The target is a Co-chaperone DjlA N-terminal domain-containing protein from Spirosoma.

Target sequence: MAVQDLYMGLGALAYAVAKADGQLHSAESRAIRELLEAEPFGDVARCAFTLKEFHNDSPEEAYQFALRYFEANKRFLDRQRKFHFLRIAHTIADSHNDISDCERALLDRLKADLETL

Starting nanobody, numbered sequentially along the chain: QVQLVESGGGLVQAGGSLRLSCAASGFNTDNYDTHWYRQAPGKEREWVAAIYNFTGLTHYADSVKGRFTISRDNAKNTVYLQMNSLKPEDTAVYYCNVNRLRLLRGEVDYWGQGTQVTVSA

The two are predicted to dock like this:
């Protein structure tokens, strides 16, 4: 178990949010990869995102993958990291249009799931 | 028109309390983070506390943990900073900032004009 494994989860989470309404456009994908690259272990997060995109995983599969990594490494997932990861997820949902109902539901769920860890 | 108005500042004795308000009008702040910053005379502006408006999660600078509490009243679109056990070193102009980073539209932030807090020894 290592802190970088949280960022496997973050990359999968980013994909789940981006794909929540069924579409992930190339400009969005590029912006997300740039956003993740700015993080500690950003290469890990970006790789996880890219693999989910390449395999065209469902949003739910990617979300459960993220939660498994967060749970396994919860000793490193303090309140500050939870806040930061939720902000990243929100930024991804908050692209150039209003946040969709699907995206809002996923963000509400993420908040609740992070609070139980 | 977008507007942030801070209020609640004033003069208080060391050990006292104040509650600052940051009221937003002209826009929905649900998708913003709200921050409090402060700037003492002759010093750089320093970050104090934040609330992520969407979730209510909070975060504090080490210098204020346990003494300050940030909260939001969603119905009033207003964020509060409850300041307890005030010290002379808390003397500063306190600024409210709301910030939103949109993936494809970039960062948007707004600042209030500030409210003076003076803590006498």
């Amino acid at each position: 178990m290592a802190v970088q494994d949280l960022y496997m989860g973050l990359g999968a989470l980013a994909y789940a949010v981006a794909k929540a309404d069924g579409q992930l456009h190339s400009a969005e994908s590029r912006a997300i990869r740039e956003l993740l690259e700015a993080e500690p272990f950003g290469d890990v997060a970006r790789c996880a995102f890219t693999l989910k995109e390449f395999h065209n995983d469902s949003p739910e599969e990617a979300y459960q993958f993220a939660l498994r990594y967060f749970e396994a490494n919860k000793r490193f997932l303090d309140r500050q990291r939870k806040f930061h990861f939720l902000r990243i997820a929100h930024t991804i949902a908050d692209s150039h249009n209003d946040i969709s109902d699907c995206e809002r539901a996923l963000l509400d769920r993420l908040k609740a799931d992070l609070e139980t860890l | 028109q977008v507007q942030l108005v801070e209020s609640g500042g004033g003069l208080v004795q060391a050990g006292g309390s104040l509650r600052l308000s940051c009221a937003a009008s002209g826009f929905n702040t649900d998708n913003y983070d709200t921050h409090w910053y402060r700037q003492a005379p002759g010093k750089e502006r320093e970050w104090v506390a934040a609330i992520y408006n969407f979730t209510g999660l909070t975060h504090y600078a080490d210098s204020v943990k346990g003494r300050f509490t940030i909260s939001r009243d969603n119905a009033k679109n207003t964020v509060y900073l409850q300041m307890n056990s005030l010290k002379p070193e808390d003397t500063a102009v306190y600024y409210c900032n709301v910030n939103r980073l949109r993936l494809l539209r970039g960062e948007v932030d707004y600042w209030g004009q500030g409210t003076q807090v003076t803590v006498s020894a």

All structures here are computed, and every statement about binding is a prediction drawn from a modelled interface, not a measurement.

The first variant, T55Y in CDR2, is predicted to weaken binding greatly relative to the starting nanobody, which remains the reference, or best design so far. The original threonine lies against target L86 and K111 and hydrogen-bonds to K111 through its backbone. A tyrosine ring may be too bulky here, but the variant cannot be placed reliably on the target, so this is an inference.

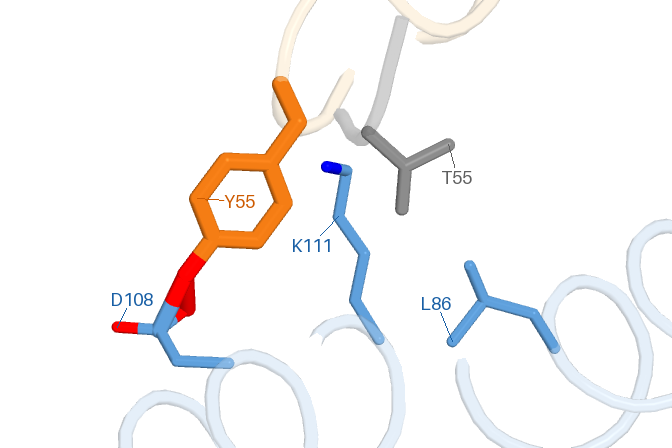
T55Y beside target L86, D108 and K111, with the old side chain gray, the new one orange and target residues blue. Throughout, dashed lines are the polar contacts of just the one model drawn; some don't hold up in repeat predictions, and the text doesn't count them.

With I51F/R100K, predicted affinity decreases sharply. Binder I51 has no lasting target contact, whereas R100 in CDR3 forms a salt bridge with D94 in a target loop. Lysine keeps the charge but lacks arginine's broad hydrogen-bonding group, and phenylalanine could disturb the nanobody's own packing. No dependable complex emerges, and either replacement may be responsible.

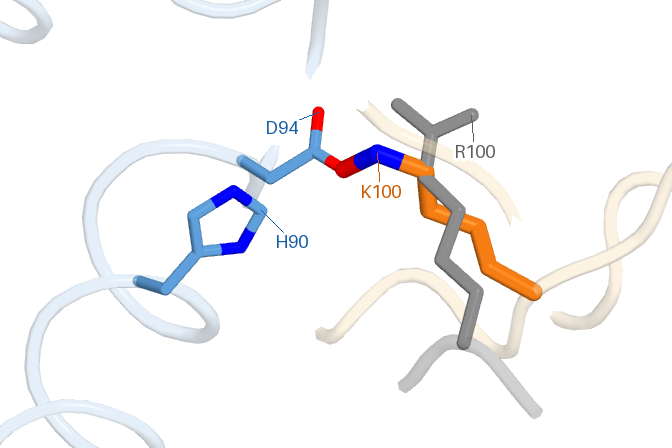
R100K with target H90 and D94.

F54L is predicted to be strongly deleterious. In the reference, this CDR2 phenylalanine rests against target H90, R104 and L107. Leucine is also hydrophobic but offers less surface, which may matter with the present CDR2 neighbours; the variant's placement is too uncertain to tell.

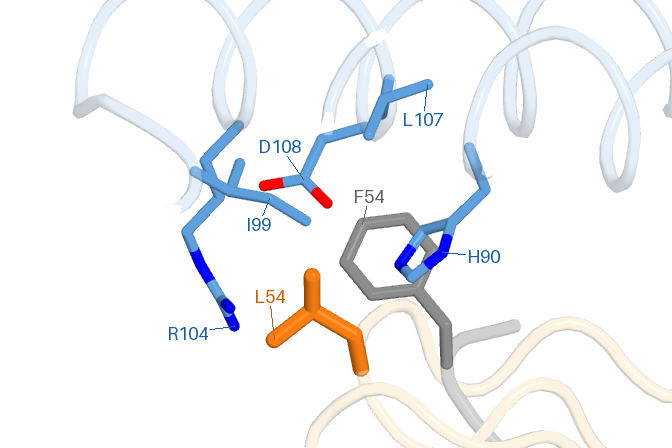
F54L among target H90, I99, R104, L107 and D108.

The combination N31W/Y52S/F54P/L104I is predicted to be neutral and is not kept. Binder Y52 touches target F83, L86, R87 and H90, hydrogen-bonding to the last, while serine reaches only F83. P54 retains target H90 and R104 but not L107, W31 trades H90 for I99, and I104 keeps H96 but loses S95. New contacts may compensate: binder A50 meets target F83, T55 meets L107, and the N53 backbone bonds to H90. Aromatic residues at binder positions 52 and 54 are thus dispensable in this combination.

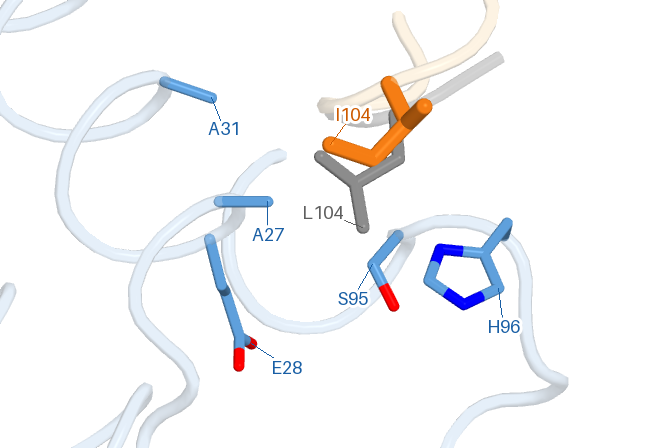
L104I near target A27, E28, A31, S95 and H96.

L57F produces a large increase in predicted affinity. The CDR2 leucine touches only target F83, whereas phenylalanine also reaches R79, K82, L86, K111 and E115, spanning two helical segments. The ring probably fills space that leucine leaves open, lying against both hydrophobic residues and the nonpolar stems of charged ones. This variant becomes the reference.

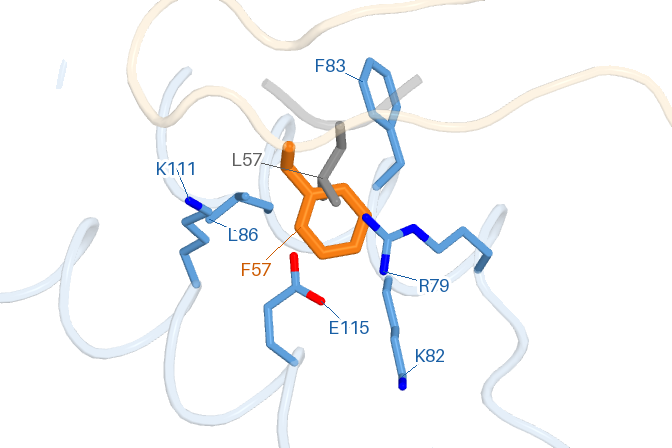
L57F among target R79, K82, F83, L86, K111 and E115.

Y52P/F54M/F57Y/L101H is predicted to weaken binding severely. It removes the binder's aromatic contacts with target H90, adds a hydroxyl to the well-surrounded ring at position 57, and puts a polar histidine where leucine meets target T91. Without a credible modelled complex, these possible costs cannot be separated.

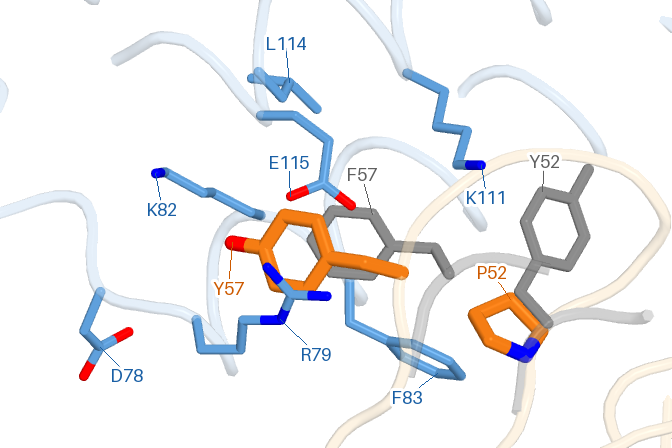
F57Y and Y52P laid onto the reference pose, near target R79, K82, F83, K111 and E115.

Predicted affinity also falls steeply with F54L/R100W/R102P/L103G. In the reference, binder R100 and R102 both form salt bridges with target D94. Binder L103 nestles among target E28, A31, I32, T91, I92 and S95, and shares backbone hydrogen bonds with T91 and D94. Removing both charges and the leucine side chain plausibly dismantles the CDR3 anchor, although the variant has no reliable structure and CDR2 changes too.

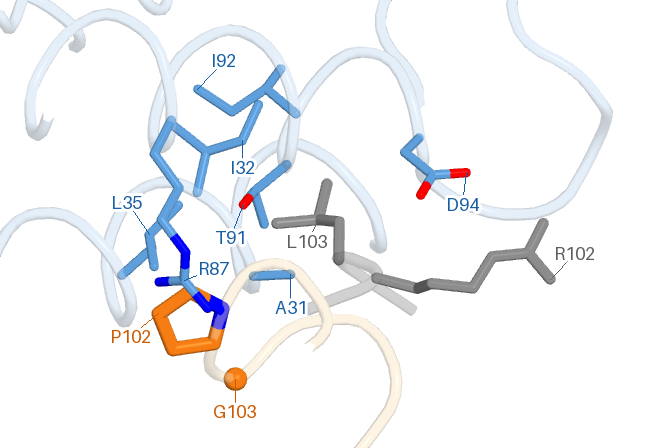
L103G and R102P laid onto the reference pose, near target A31, I32, T91, I92 and D94.

D33E/Y52T is predicted to be highly beneficial and becomes the reference. In CDR1, the longer glutamate preserves the salt bridge with target R87 and additionally reaches F83. Threonine at binder position 52 keeps F83 but gives up L86 and H90, while binder R105 gains a hydrogen bond to the target H96 backbone. The smaller residue may let the surfaces settle together differently, but neither replacement is tested alone.

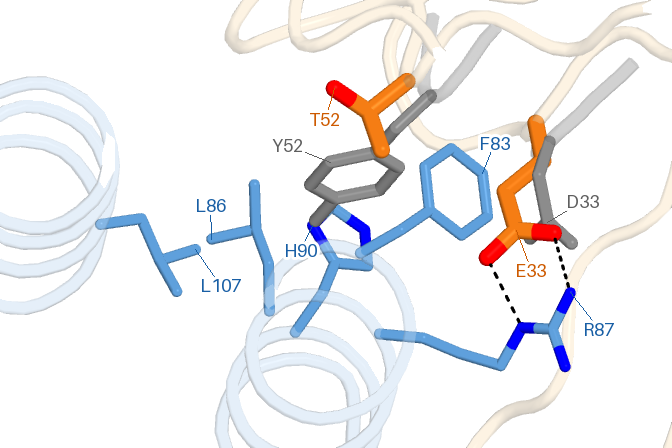
Y52T and D33E with target F83, L86, R87, H90 and L107.

D30S/N53P leaves predicted affinity essentially unchanged and is set aside. Binder position 30 makes no steady contact as either residue. P53, unlike the asparagine, touches target H90 and hydrogen-bonds to it through the backbone. Losses elsewhere may cancel this gain, including the contact of binder N31 with H90 and the backbone bond from binder L101 to target T91.

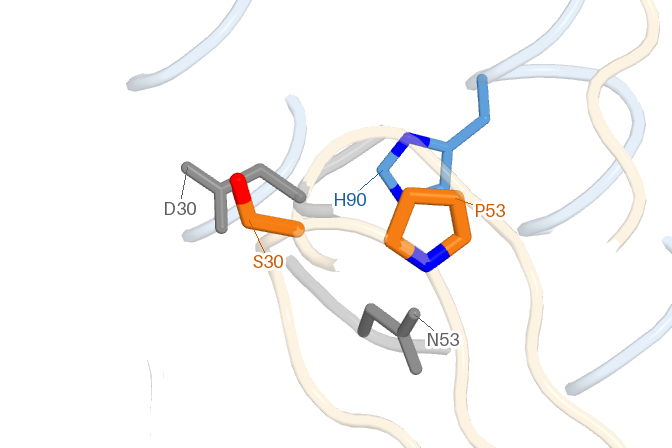
N53P and D30S with target H90.

T55Y, now made in the current reference, is predicted to be deleterious. Tyrosine preserves the threonine's contacts with target L107 and K111, adds a backbone hydrogen bond to K111, and both touches and hydrogen-bonds to H90. These contacts do not explain the decline. Still, tyrosine fares poorly in both backgrounds, suggesting that a large ring is awkward here.

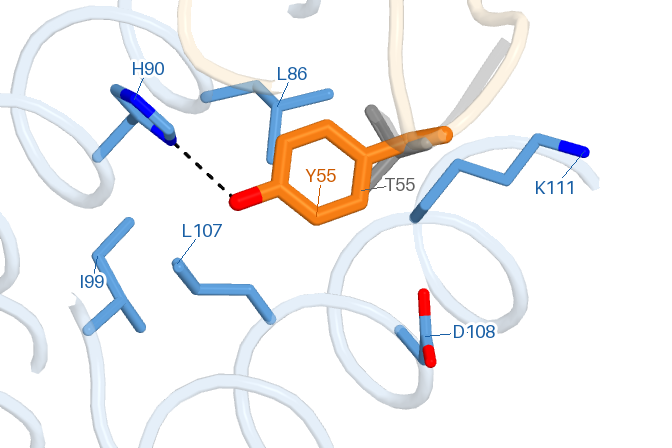
T55Y among target L86, H90, L107, D108 and K111.

For G56Y/H59L/R102L/R105E, the predicted loss of affinity is large, and no convincing complex is obtained. Leucine cannot reproduce the salt bridge from binder R102 to target D94, or its side-chain hydrogen bonding to the backbone of S95, H96 and N97. E105 also brings negative charge toward this acidic loop. In CDR2, tyrosine adds bulk beside target K111, and leucine displaces a histidine lying against R79, Q80 and F83. Any of these could contribute.

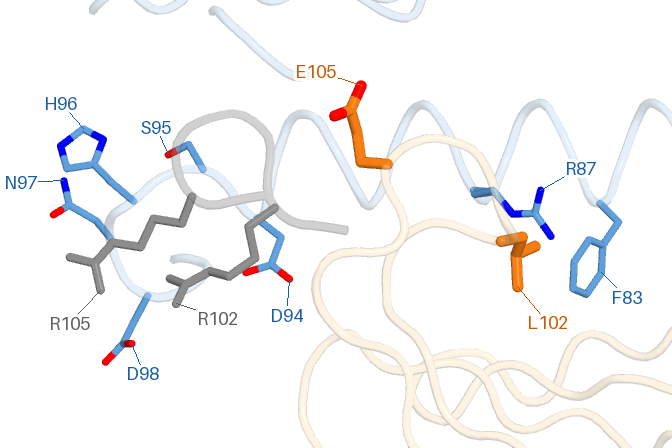
R102L and R105E laid onto the reference pose, near target D94, S95, H96, N97 and D98.

T52I is predicted to be neutral, so the reference keeps threonine. Isoleucine extends the contact from target F83 to L86 and R87, as suits a larger nonpolar side chain. However, binder E33 and H35 lose touch with F83, so packing seems to be redistributed without a net benefit.

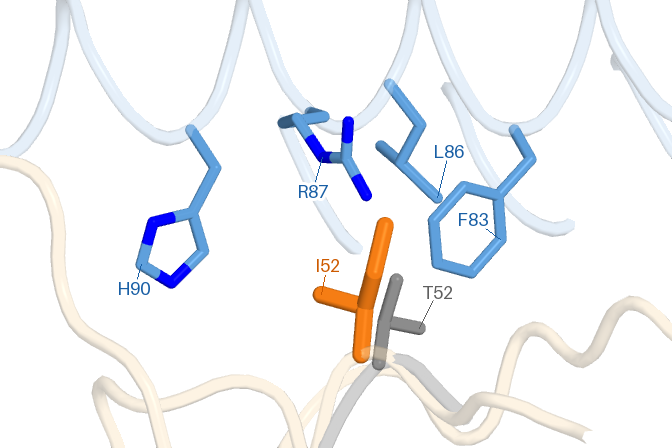
T52I with target F83, L86, R87 and H90.

T52I/F54L/T55V/R105S is predicted to strengthen binding, and all its replacements pass into the new reference. Binder I52 covers target F83 and L86. V55, similar in shape to threonine but nonpolar, adds target L86 and D108 to the existing L107 and K111 contacts. L54 gives up D108, keeps R104, and gains H90 and a backbone hydrogen bond to R104. S105 only grazes the target loop, losing the bond to H96. Since T52I alone is predicted to be neutral and F54L was deleterious in the starting design, the benefit may come from the other replacements or from the CDR2 residues fitting together.

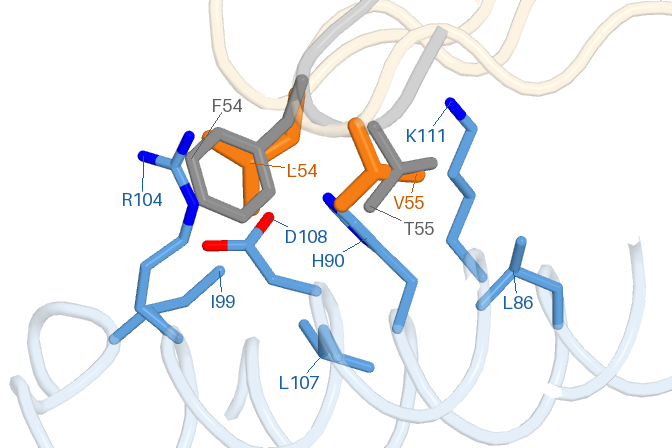
F54L and T55V among target L86, H90, R104, L107, D108 and K111.

N31R/I51W/I52T/V55G decreases predicted affinity markedly. Glycine forfeits the valine's packing against target L86, L107, D108 and K111, leaving just a backbone hydrogen bond to K111. Binder T52 no longer reaches target L86, L54 loses R104, and W51 finds no stable contact. A new salt bridge from binder R31 to target D98 apparently cannot make up for the thinner CDR2 packing, though no single cause is isolated.

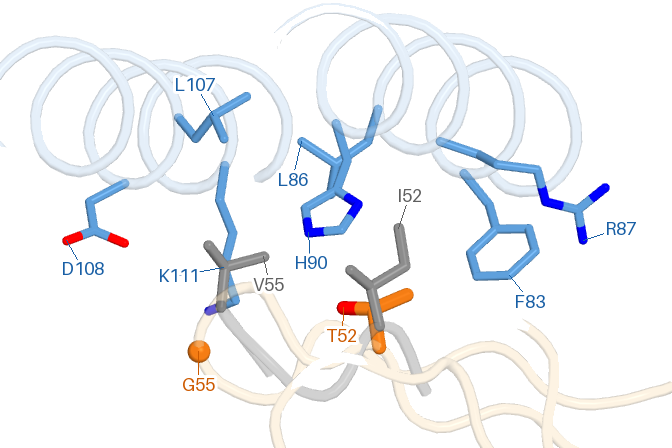
V55G and I52T with target F83, L86, L107, D108 and K111.

F57L/L101F/L103G/L104R is predicted to weaken binding. Leucine at binder position 57 loses target R79, K82 and L114, consistent with the earlier advantage of phenylalanine. In CDR3, G103 abandons the leucine's whole site, and F101 moves from target T91 to H84 and R87. Binder R104 forms a salt bridge with target D94, but R102 loses its own, so the charge pairing is merely exchanged while hydrophobic packing is lost.

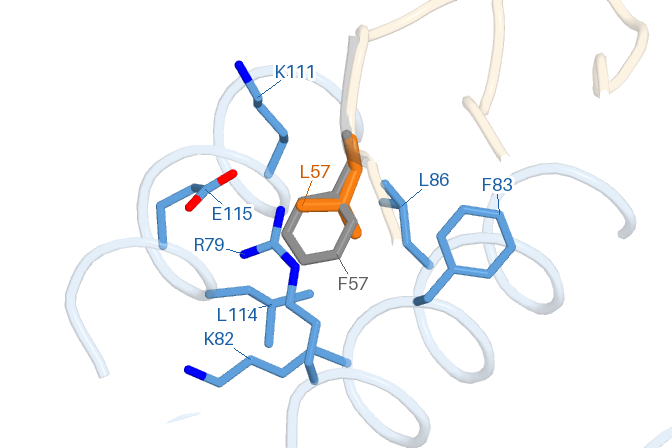
F57L among target R79, K82, F83, L86, K111, L114 and E115.

A50N/R100H/R102Q/L103S is predicted to be severely deleterious and yields no trustworthy placement. Histidine and glutamine are poor substitutes for the arginines paired with target D94. Serine is small and polar where binder L103 lies against target A31, I32 and I92, and asparagine introduces polarity beside target F83. The combined loss of charge pairing and nonpolar contact is a likely explanation.

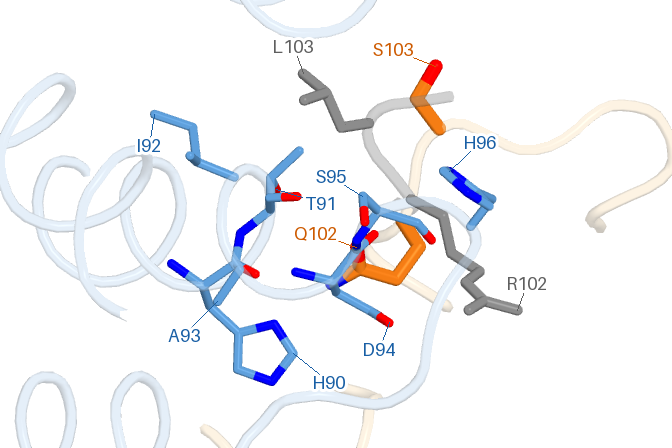
L103S and R102Q laid onto the reference pose, near target T91, I92, D94, S95 and H96.

The best design overall is therefore the reference produced by T52I/F54L/T55V/R105S. It differs from the starting nanobody by D33E/Y52I/F54L/T55V/L57F/R105S, with a confidently modelled interface and much higher predicted affinity.

Final sequence: QVQLVESGGGLVQAGGSLRLSCAASGFNTDNYETHWYRQAPGKEREWVAAIINLVGFTHYADSVKGRFTISRDNAKNTVYLQMNSLKPEDTAVYYCNVNRLRLLSGEVDYWGQGTQVTVSA

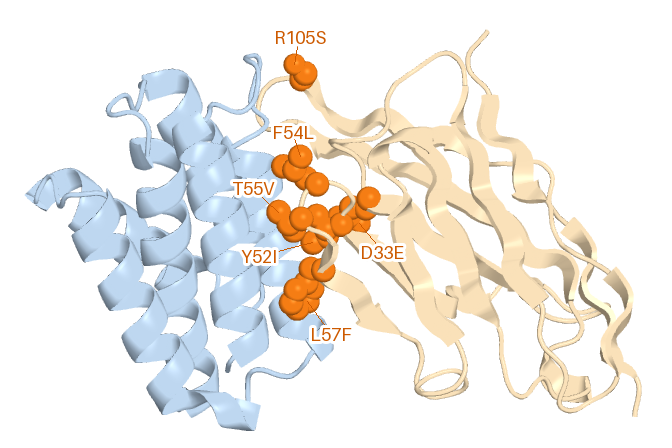
The whole final complex, with the target pale blue, the binder pale orange and side chains that differ from the start as orange spheres.

Against this target, the predictions favor a binder that covers the helical surface around F83 and L86 with CDR2 and grips the D94 loop with CDR3. Phenylalanine at binder position 57 is the clearest single gain. Around it, the best combination uses moderately sized hydrophobic residues, I52, L54 and V55, with E33 pairing with target R87. The preferences at binder positions 52 and 54 appear to depend on their neighbours.

In CDR3, the predictions favor arginines at 100 and 102 facing target D94, and leucine at 103 against target A31, I32 and I92. Every variant altering these residues fares worse, although each carries other replacements too. The changes to avoid are tyrosine at binder position 55, combinations that strip away CDR2 packing, and loss of the charge or hydrophobic bulk of the CDR3 anchor. Extra hydrogen bonds or salt bridges do not by themselves ensure higher predicted affinity.